Interviewer: A phenylalanine juts from a target helix in the middle of this site. What protein is it part of?

Designer: The IIA component of the cellobiose-specific PTS system from Malacoplasma iowae, or possibly one domain of it. Every structure and outcome we discuss is a computed prediction, with no laboratory measurement behind it.

Interviewer: The target sequence is: MSFTYEKLAEVAFQIITFTGEAKSFAMLAIYAAKDKKFEEAKENIKKANENINKASEQHFDLIQKEASGETINVPLILMHAEDQLLSTQTLILMAEEMIDLHKKLAEK

The starting nanobody is: QVQLVESGGGLVQPGGSLRLSCVDSRSISGFPMINWYRQAPGKERELVAALLFRDNTKYADSVKGRFTISRDNAKNTVYLQMRDLKPEDTAVYYCNLRLGLLRPLGPWGQGTQVTVSS

Structure prediction before any mutation:
């Protein structure tokens, strides 16, 4: 399969969309934990992870095609999409640490 | 002096099992992607398994259900458990630690040969 700009841009937009949803759920998880709504925080982390997994599926398909020897001319939007994906993964990890911290504070 | 070292390959009968290992001097927990590739003689290298964020796994269709990728961060080791091996799985297997699609593939090790013959 050849990699047209339009095909790669479509993949990039899917990654950005799922990553954006994951980022929103991660932030909502932090806010819920600040309000001591820890079950809501856990549910929002679950939704963040579900969305980041969907974004990662788009990414994997490209890596499979790269391995087969197809050349990928990477458009700027796809670089942006990957940066958003990696950044949001970090946000999810930090959100979990923030939930844990707020749980410990609520127990004092 | 940084080296990826694959091991665990060998000669096995069809239907058999092998567990491949990959060790790197760098910490594997610092990489968002950990991949196994294989290359048969005269063939292009192909991605067979990936370990992604929060240990989410993806597999090539040709190995799905038979191969399992995992890691042990305490031992700084990545594994590929191969079951129900077939002659078409014969190849040199390589692992690779990756920062993302836009980043160069890291240095390749020498690989480990897997040979499945009746």
């Amino acid at each position: 399969m050849s990699f047209t700009y339009e095909k790669l841009a479509e993949v990039a937009f899917q990654i950005i969309t799922f990553t954006g949803e994951a980022k929103s759920f991660a932030m909502l998880a932090i806010y819920a934990a600040k309000d001591k709504k820890f079950e809501e925080a856990k549910e929002n982390i679950k939704k963040a992870n579900e969305n980041i997994n969907k974004a990662s599926e788009q990414h994997f398909d490209l890596i499979q095609k790269e391995a087969s020897g197809e050349t990928i001319n990477v458009p700027l939007i796809l670089m942006h999409a990957e940066d958003q994906l990696l950044s949001t993964q970090t946000l999810i990890l930090m959100a979990e640490e923030m939930i844990d911290l707020h749980k410990k504070l609520a127990e004092k | 002096q940084v080296q990826l070292v694959e091991s665990g390959g060998g000669l096995v009968q069809p239907g058999g099992s092998l567990r491949l290992s990959c060790v790197d001097s760098r910490s594997i927990s610092g990489f968002p992607m950990i991949n196994w590739y294989r290359q048969a003689p005269g063939k292009e290298r192909e991605l067979v398994a990936a370990l992604l964020f929060r240990d989410n796994t993806k597999y090539a269709d040709s190995v799905k259900g038979r191969f399992t990728i995992s890691r042990d961060n305490a031992k700084n080791t990545v594994y590929l458990q191969m079951r129900d091996l077939k002659p078409e799985d014969t190849a040199v297997y390589y692992c690779n630690l990756r920062l993302g699609l836009l980043r160069p593939l890291g240095p390749w090790g020498q690989g480990t040969q897997v040979t499945v013959s009746s």

Numbering runs sequentially along each chain, with no antibody scheme. How do the two meet?

Designer: The site is mostly helical. The binder's framework L47 and CDR2 A50 lie against that phenylalanine, target F60. CDR2 also reaches target I52, Q89 and L93, while CDR3 covers target H59, I63 and E82.

Interviewer: Each step edits the parent, meaning the best design so far. What happens with R54T+R98S+L99F?

Designer: It underperforms in silico. Binder R54 in CDR2 forms a salt bridge with target E96 and touches L93, R98 in CDR3 pairs with target E66, and L99 only grazes the surface. The variant has no reliable predicted placement. Losing the charge pairs is a plausible cause, but the edits cannot be separated.

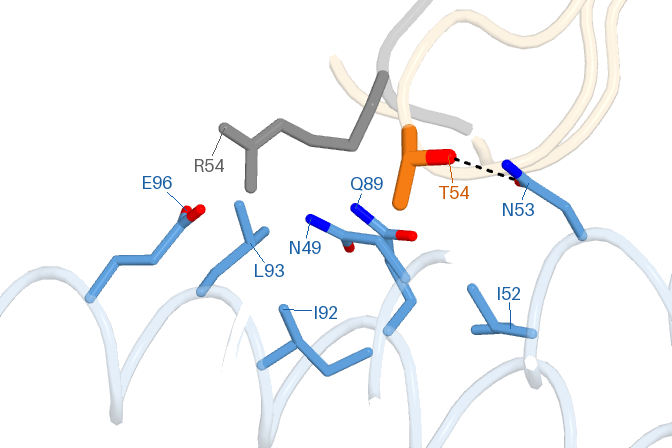
R54T near target L93 and E96, with the old side chain gray, the new one orange and target residues blue. These views use one predicted model apiece and draw its polar contacts as dashes; the text follows the consensus of the predictions, so the two can differ.

Interviewer: And Y59F in CDR2?

Designer: The ranking is about the same, so the parent stays. Binder Y59 has no steady contact, and phenylalanine merely brushes target F60. A backbone hydrogen bond appears between binder R45 and target S68, while the binder's K58 salt bridge to target E57 and its L101 hydrogen bond to target H59 disappear.

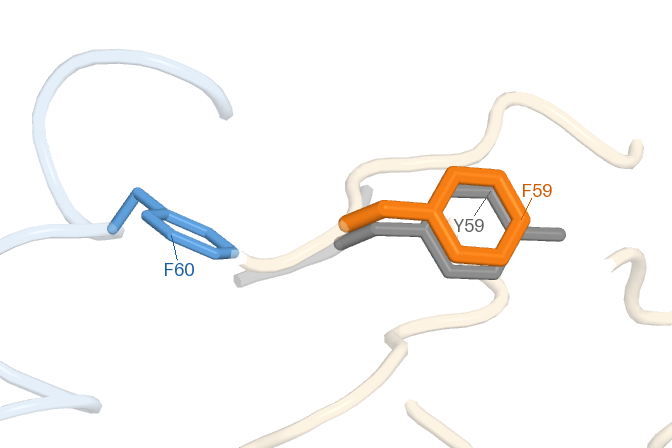
Y59F beside target F60.

Interviewer: What about L99F+G100D+L101D in CDR3?

Designer: Computed binding goes down, and the complex cannot be placed with confidence. Binder L99 and G100 hardly touch the target, but L101 nestles among target H59, L62, I63 and L78. Aspartates beside that greasy patch and the acidic target E82 seem a poor match, though no edit is tested alone.

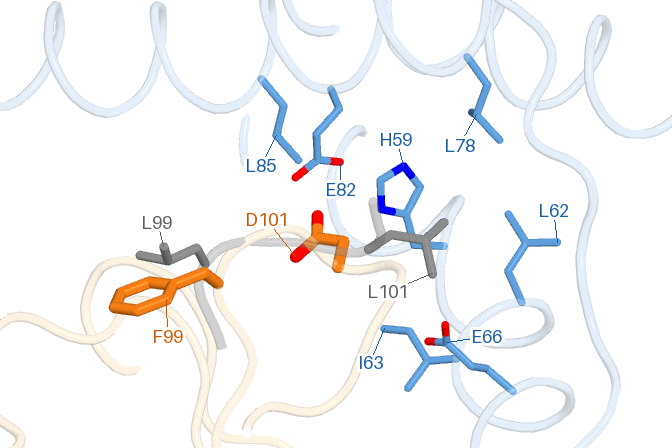
L101D and L99F with target H59, L62, I63, L78 and E82.

Interviewer: How does L101F fare?

Designer: It ranks far higher and becomes the parent. The ring keeps leucine's packing against target H59, I63 and L78 and adds I15, E82 and L85. Its backbone still hydrogen bonds to target E82, though no longer to H59. Binder R103 gains a salt bridge to target E82, while K58 loses its own to E57. A larger hydrophobic side chain probably fills this patch better.

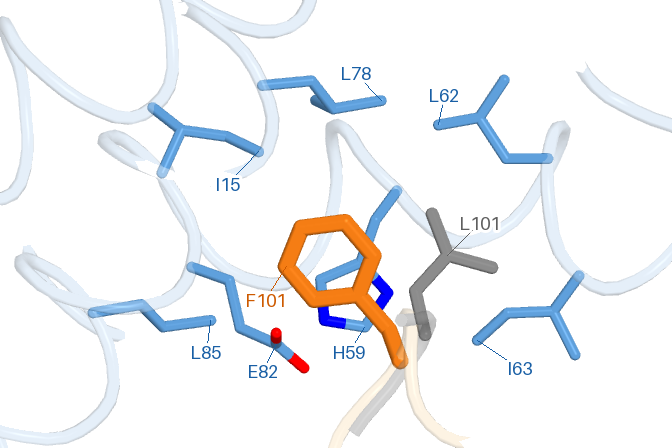
L101F among target I15, H59, I63, L78, E82 and L85.

Interviewer: What does L52F+N56H+K58D do in CDR2?

Designer: Computed binding goes up sharply, and all three edits are carried forward. Binder L52 barely reaches the target, whereas F52 rests on target S56, H59 and I63. Binder H56 keeps asparagine's contact with target N53 and adds packing and a hydrogen bond to E57. Binder D58 still touches target F60 but leaves E57. Meanwhile binder F101 trades target I15 and L78 for L62. This step cannot divide the credit.

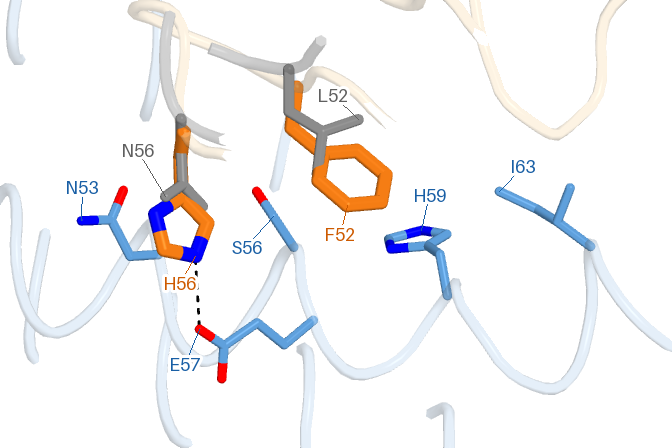
L52F and N56H against target N53, S56, E57, H59 and I63.

Interviewer: Then F52H+F53T+Y59I, also in CDR2?

Designer: That ranks far below the parent. Binder H52 leaves the target patch of S56, H59 and I63 for Q89. Binder F53 spans target I52, Q89 and L93, but threonine scarcely touches even Q89. Binder position 59 stays peripheral, and H56 loses its hydrogen bond to target E57. Replacing both phenylalanines with more polar residues likely costs hydrophobic packing.

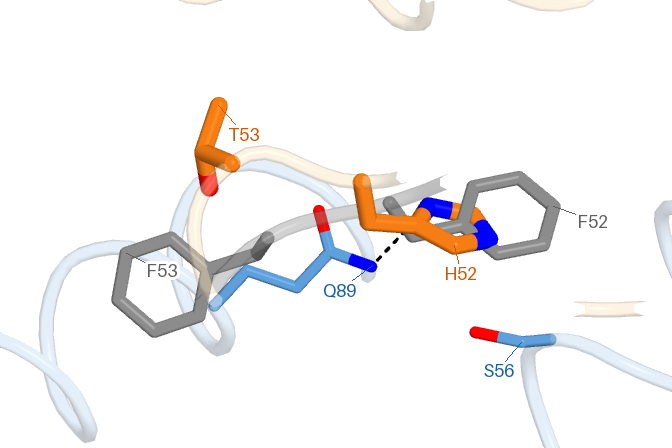
F53T and F52H near target S56 and Q89, with the old binder laid onto the new pose.

Interviewer: What comes of H56W?

Designer: It underperforms badly in silico. Tryptophan still lies against target N53 and E57 and adds S56, but the hydrogen bond to E57 is gone. That suggests this polar spot values a well-placed donor over extra ring surface.

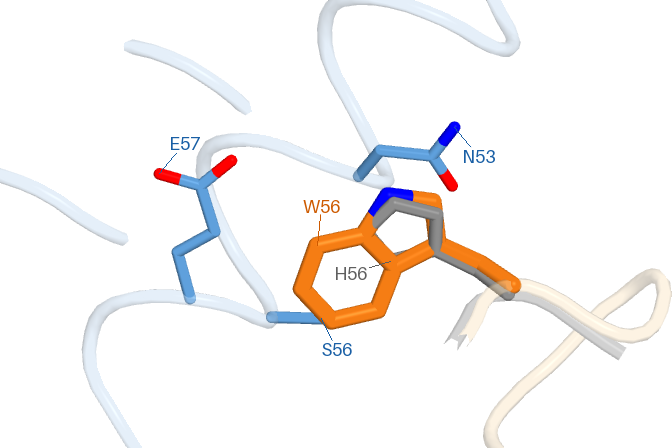
H56W beside target N53, S56 and E57.

Interviewer: And I34M in CDR1?

Designer: Computed binding holds roughly level, and the edit is not kept. Neither side chain contacts the target steadily, which fits the lack of effect.

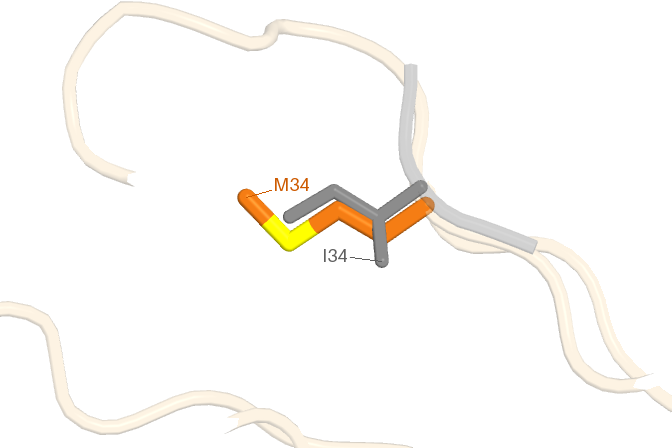
I34M, with no target residue close enough to draw.

Interviewer: What about T57P in CDR2?

Designer: It outperforms the parent in silico and takes its place. Neither threonine nor proline has a steady target contact. Binder D58 now packs against target E57, and binder M33 lets go of target I63. Proline restricts the backbone and might steady its neighbors, but the contacts do not establish why it helps.

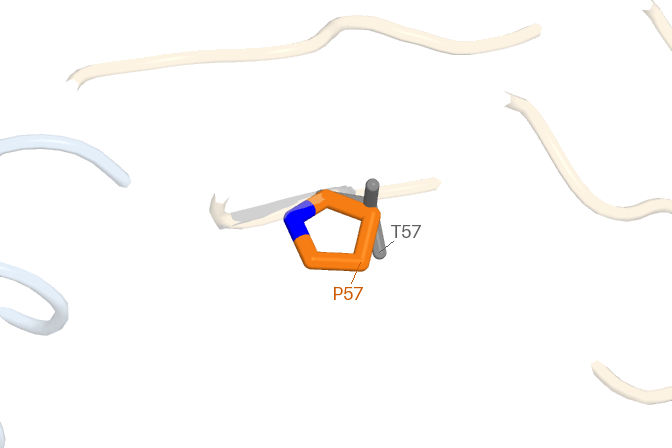
T57P, with no target residue near enough to show.

Interviewer: How does F53N+D58Y+L102I do?

Designer: Computed binding drops steeply. Binder N53 hydrogen bonds to target N53, S56, Q89 and the I52 backbone, but gives up phenylalanine's packing on Q89 and L93. Binder Y58 keeps target F60 and loses E57. In CDR3, I102 retains leucine's contacts with target V74, M79 and E82, adding L78 and a backbone hydrogen bond to E82. The new bonds evidently do not compensate, though no single edit can be blamed here.

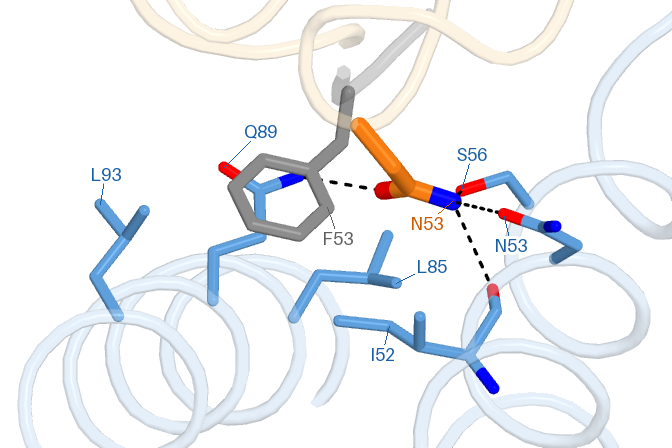
F53N with target I52, N53, S56, Q89 and L93.

Interviewer: Suppose H56N restores the starting residue?

Designer: The design ranks lower. In this parent, histidine packs against and hydrogen bonds to both target N53 and E57. Asparagine keeps only the packing on N53, and binder D58 also slips off target E57. Histidine appears to earn its place by bridging the two polar side chains.

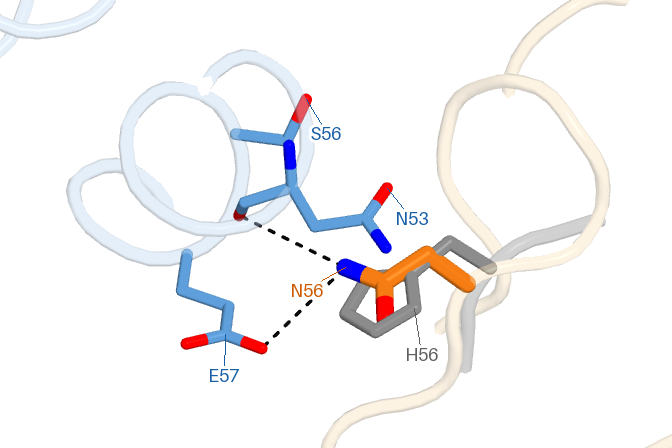
H56N near target N53, S56 and E57.

Interviewer: And F53N alone?

Designer: It underperforms by a wide margin in silico. Asparagine touches target I52 and hydrogen bonds to target N53, but loses Q89 and L93. With the edit isolated, the likely lesson is that this position needs a broad nonpolar face, which a hydrogen bond does not replace.

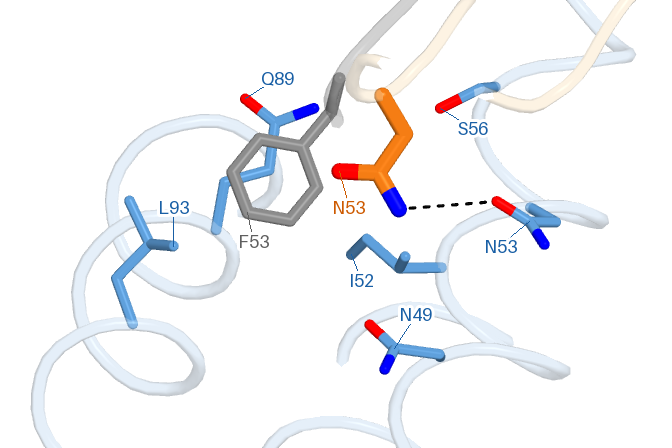
F53N facing target I52, N53, Q89 and L93.

Interviewer: What does H56Q give?

Designer: A much lower ranking. Glutamine keeps the packing and hydrogen bond with target N53 but loses E57, as does binder D58. Tryptophan, asparagine and glutamine all lack histidine's hydrogen bond to target E57, which points to that bond mattering. The contacts do not explain why glutamine falls further than asparagine.

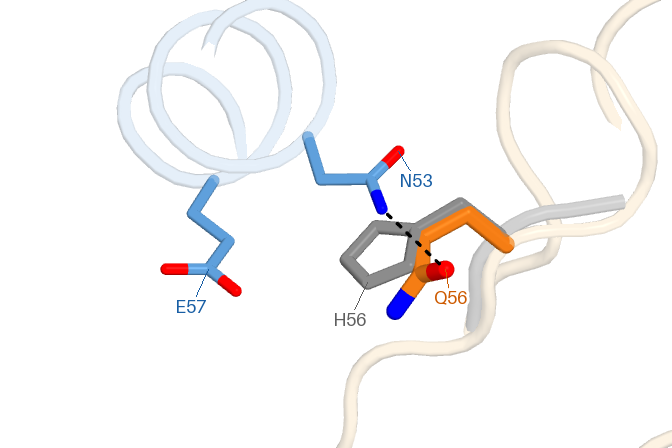
H56Q beside target N53 and E57.

Interviewer: Binder D58 sits close to the like charge of target E57. What about D58R?

Designer: Computed binding goes down. Arginine forms no salt bridge with target E57 and touches only F60. Binder A60 loses target F60 and binder F101 loses target I63, although other packing appears. The long side chain may disturb the fit, but charge alone would suggest the opposite result.

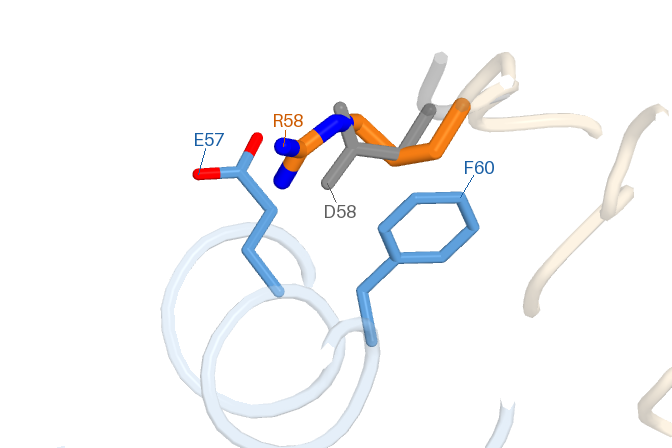
D58R near target E57 and F60.

Interviewer: And the reversion F52L?

Designer: It ranks far lower. Leucine touches target S56 and E57 but no longer reaches H59 or I63. With no other contact changes of note, the ring's reach across that patch looks like a major support of the interface.

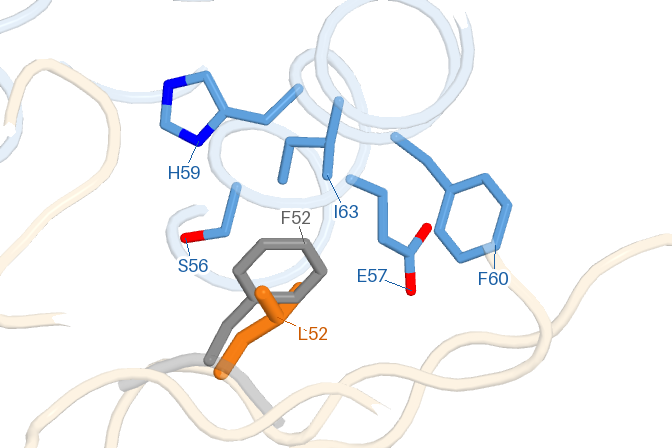
F52L with target S56, E57, H59, F60 and I63.

Interviewer: What happens with F53S+H56L+R98V?

Designer: Computed binding falls heavily, and no dependable pose emerges. The edits remove the ring on target L93, the hydrogen bonds to target N53 and E57, and the charge paired with target E66. Other substitutions at binder 53 and 56 hurt on their own, so this says little about R98 itself.

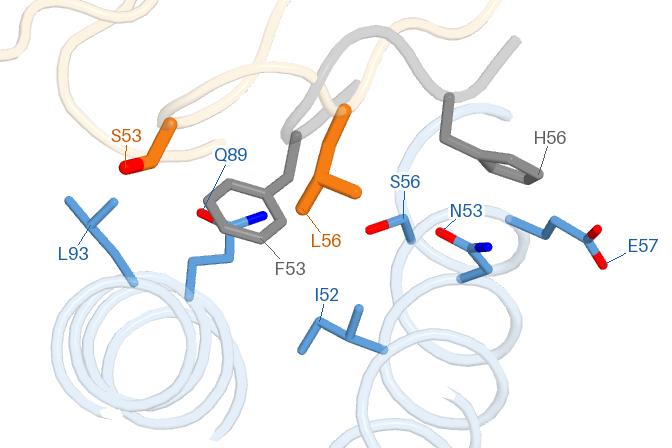
H56L and F53S near target I52, N53, E57, Q89 and L93.

Interviewer: How about D58N+Y59S+L102F?

Designer: It strongly underperforms in silico. Binder N58 keeps target E57 and F60 and adds a hydrogen bond to S56. Binder S59 stays marginal, and F102 touches the same target V74, M79 and E82 as leucine. Elsewhere, though, binder F52 loses target I63, F53 loses I52, and E44 loses S68. The edits may shift the binder's seating, but which is responsible is unclear.

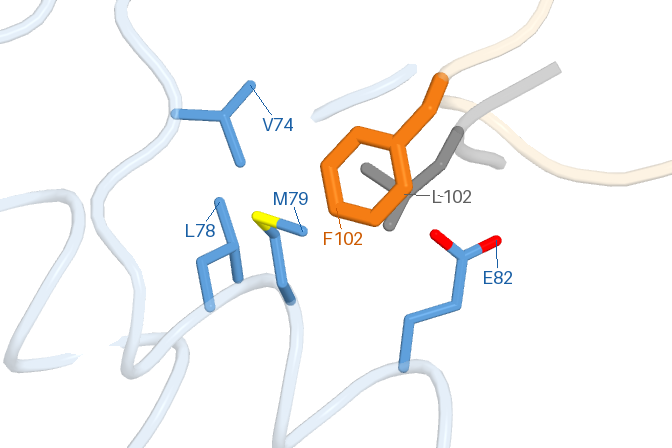
L102F against target V74, L78, M79 and E82.

Interviewer: And D58K, the starting residue there?

Designer: That ranks below the parent. Lysine packs against target E57 and F60 without a salt bridge. Binder F52 gains target F60, but A60 loses it, R54 loses target L93, and F101 loses target E82. Both long, positive residues displace the A60 contact, so aspartate's compactness may matter more than its charge.

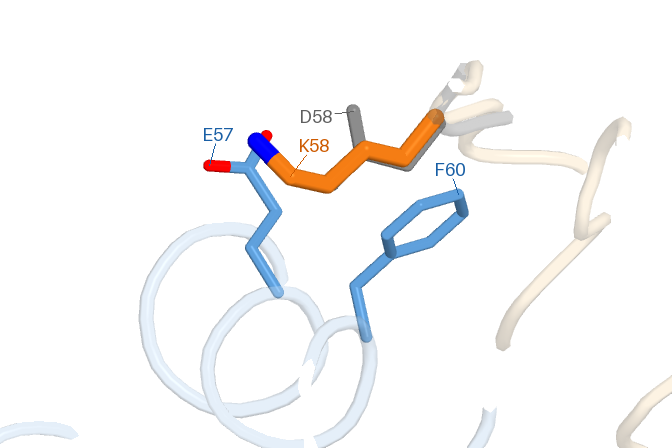
D58K beside target E57 and F60.

Interviewer: Which design is best overall?

Designer: The one carrying L52F+N56H+T57P+K58D+L101F. It ranks far above the start, with a confidently predicted interface.

Its sequence is: QVQLVESGGGLVQPGGSLRLSCVDSRSISGFPMINWYRQAPGKERELVAALFFRDHPDYADSVKGRFTISRDNAKNTVYLQMRDLKPEDTAVYYCNLRLGFLRPLGPWGQGTQVTVSS

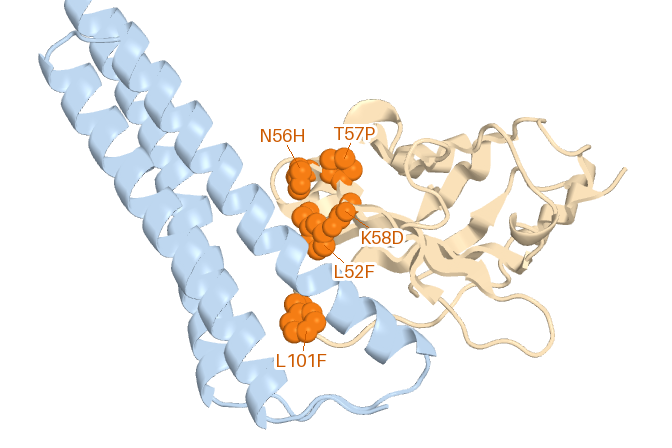
The whole final complex, target pale blue and binder pale orange, with side chains that differ from the start as orange spheres.

Interviewer: So what does this target want from a binder?

Designer: The predictions favor phenylalanines at binder 52 and 101, both resting on target H59 and I63, and another at 53 across target I52, Q89 and L93. They favor histidine at 56, hydrogen bonding to target N53 and E57, proline at 57, and aspartate over lysine or arginine at 58.

Around these, binder L47, A50 and A60 cover target F60, L102 covers target V74 and M79, and R54 and R98 pair with target E96 and E66. None of those is tested alone, so their importance is less certain.

The predictions argue against shrinking the phenylalanines or making them polar, swapping the histidine for tryptophan or an amide, and adding a positive charge at 58 just because a target glutamate lies nearby.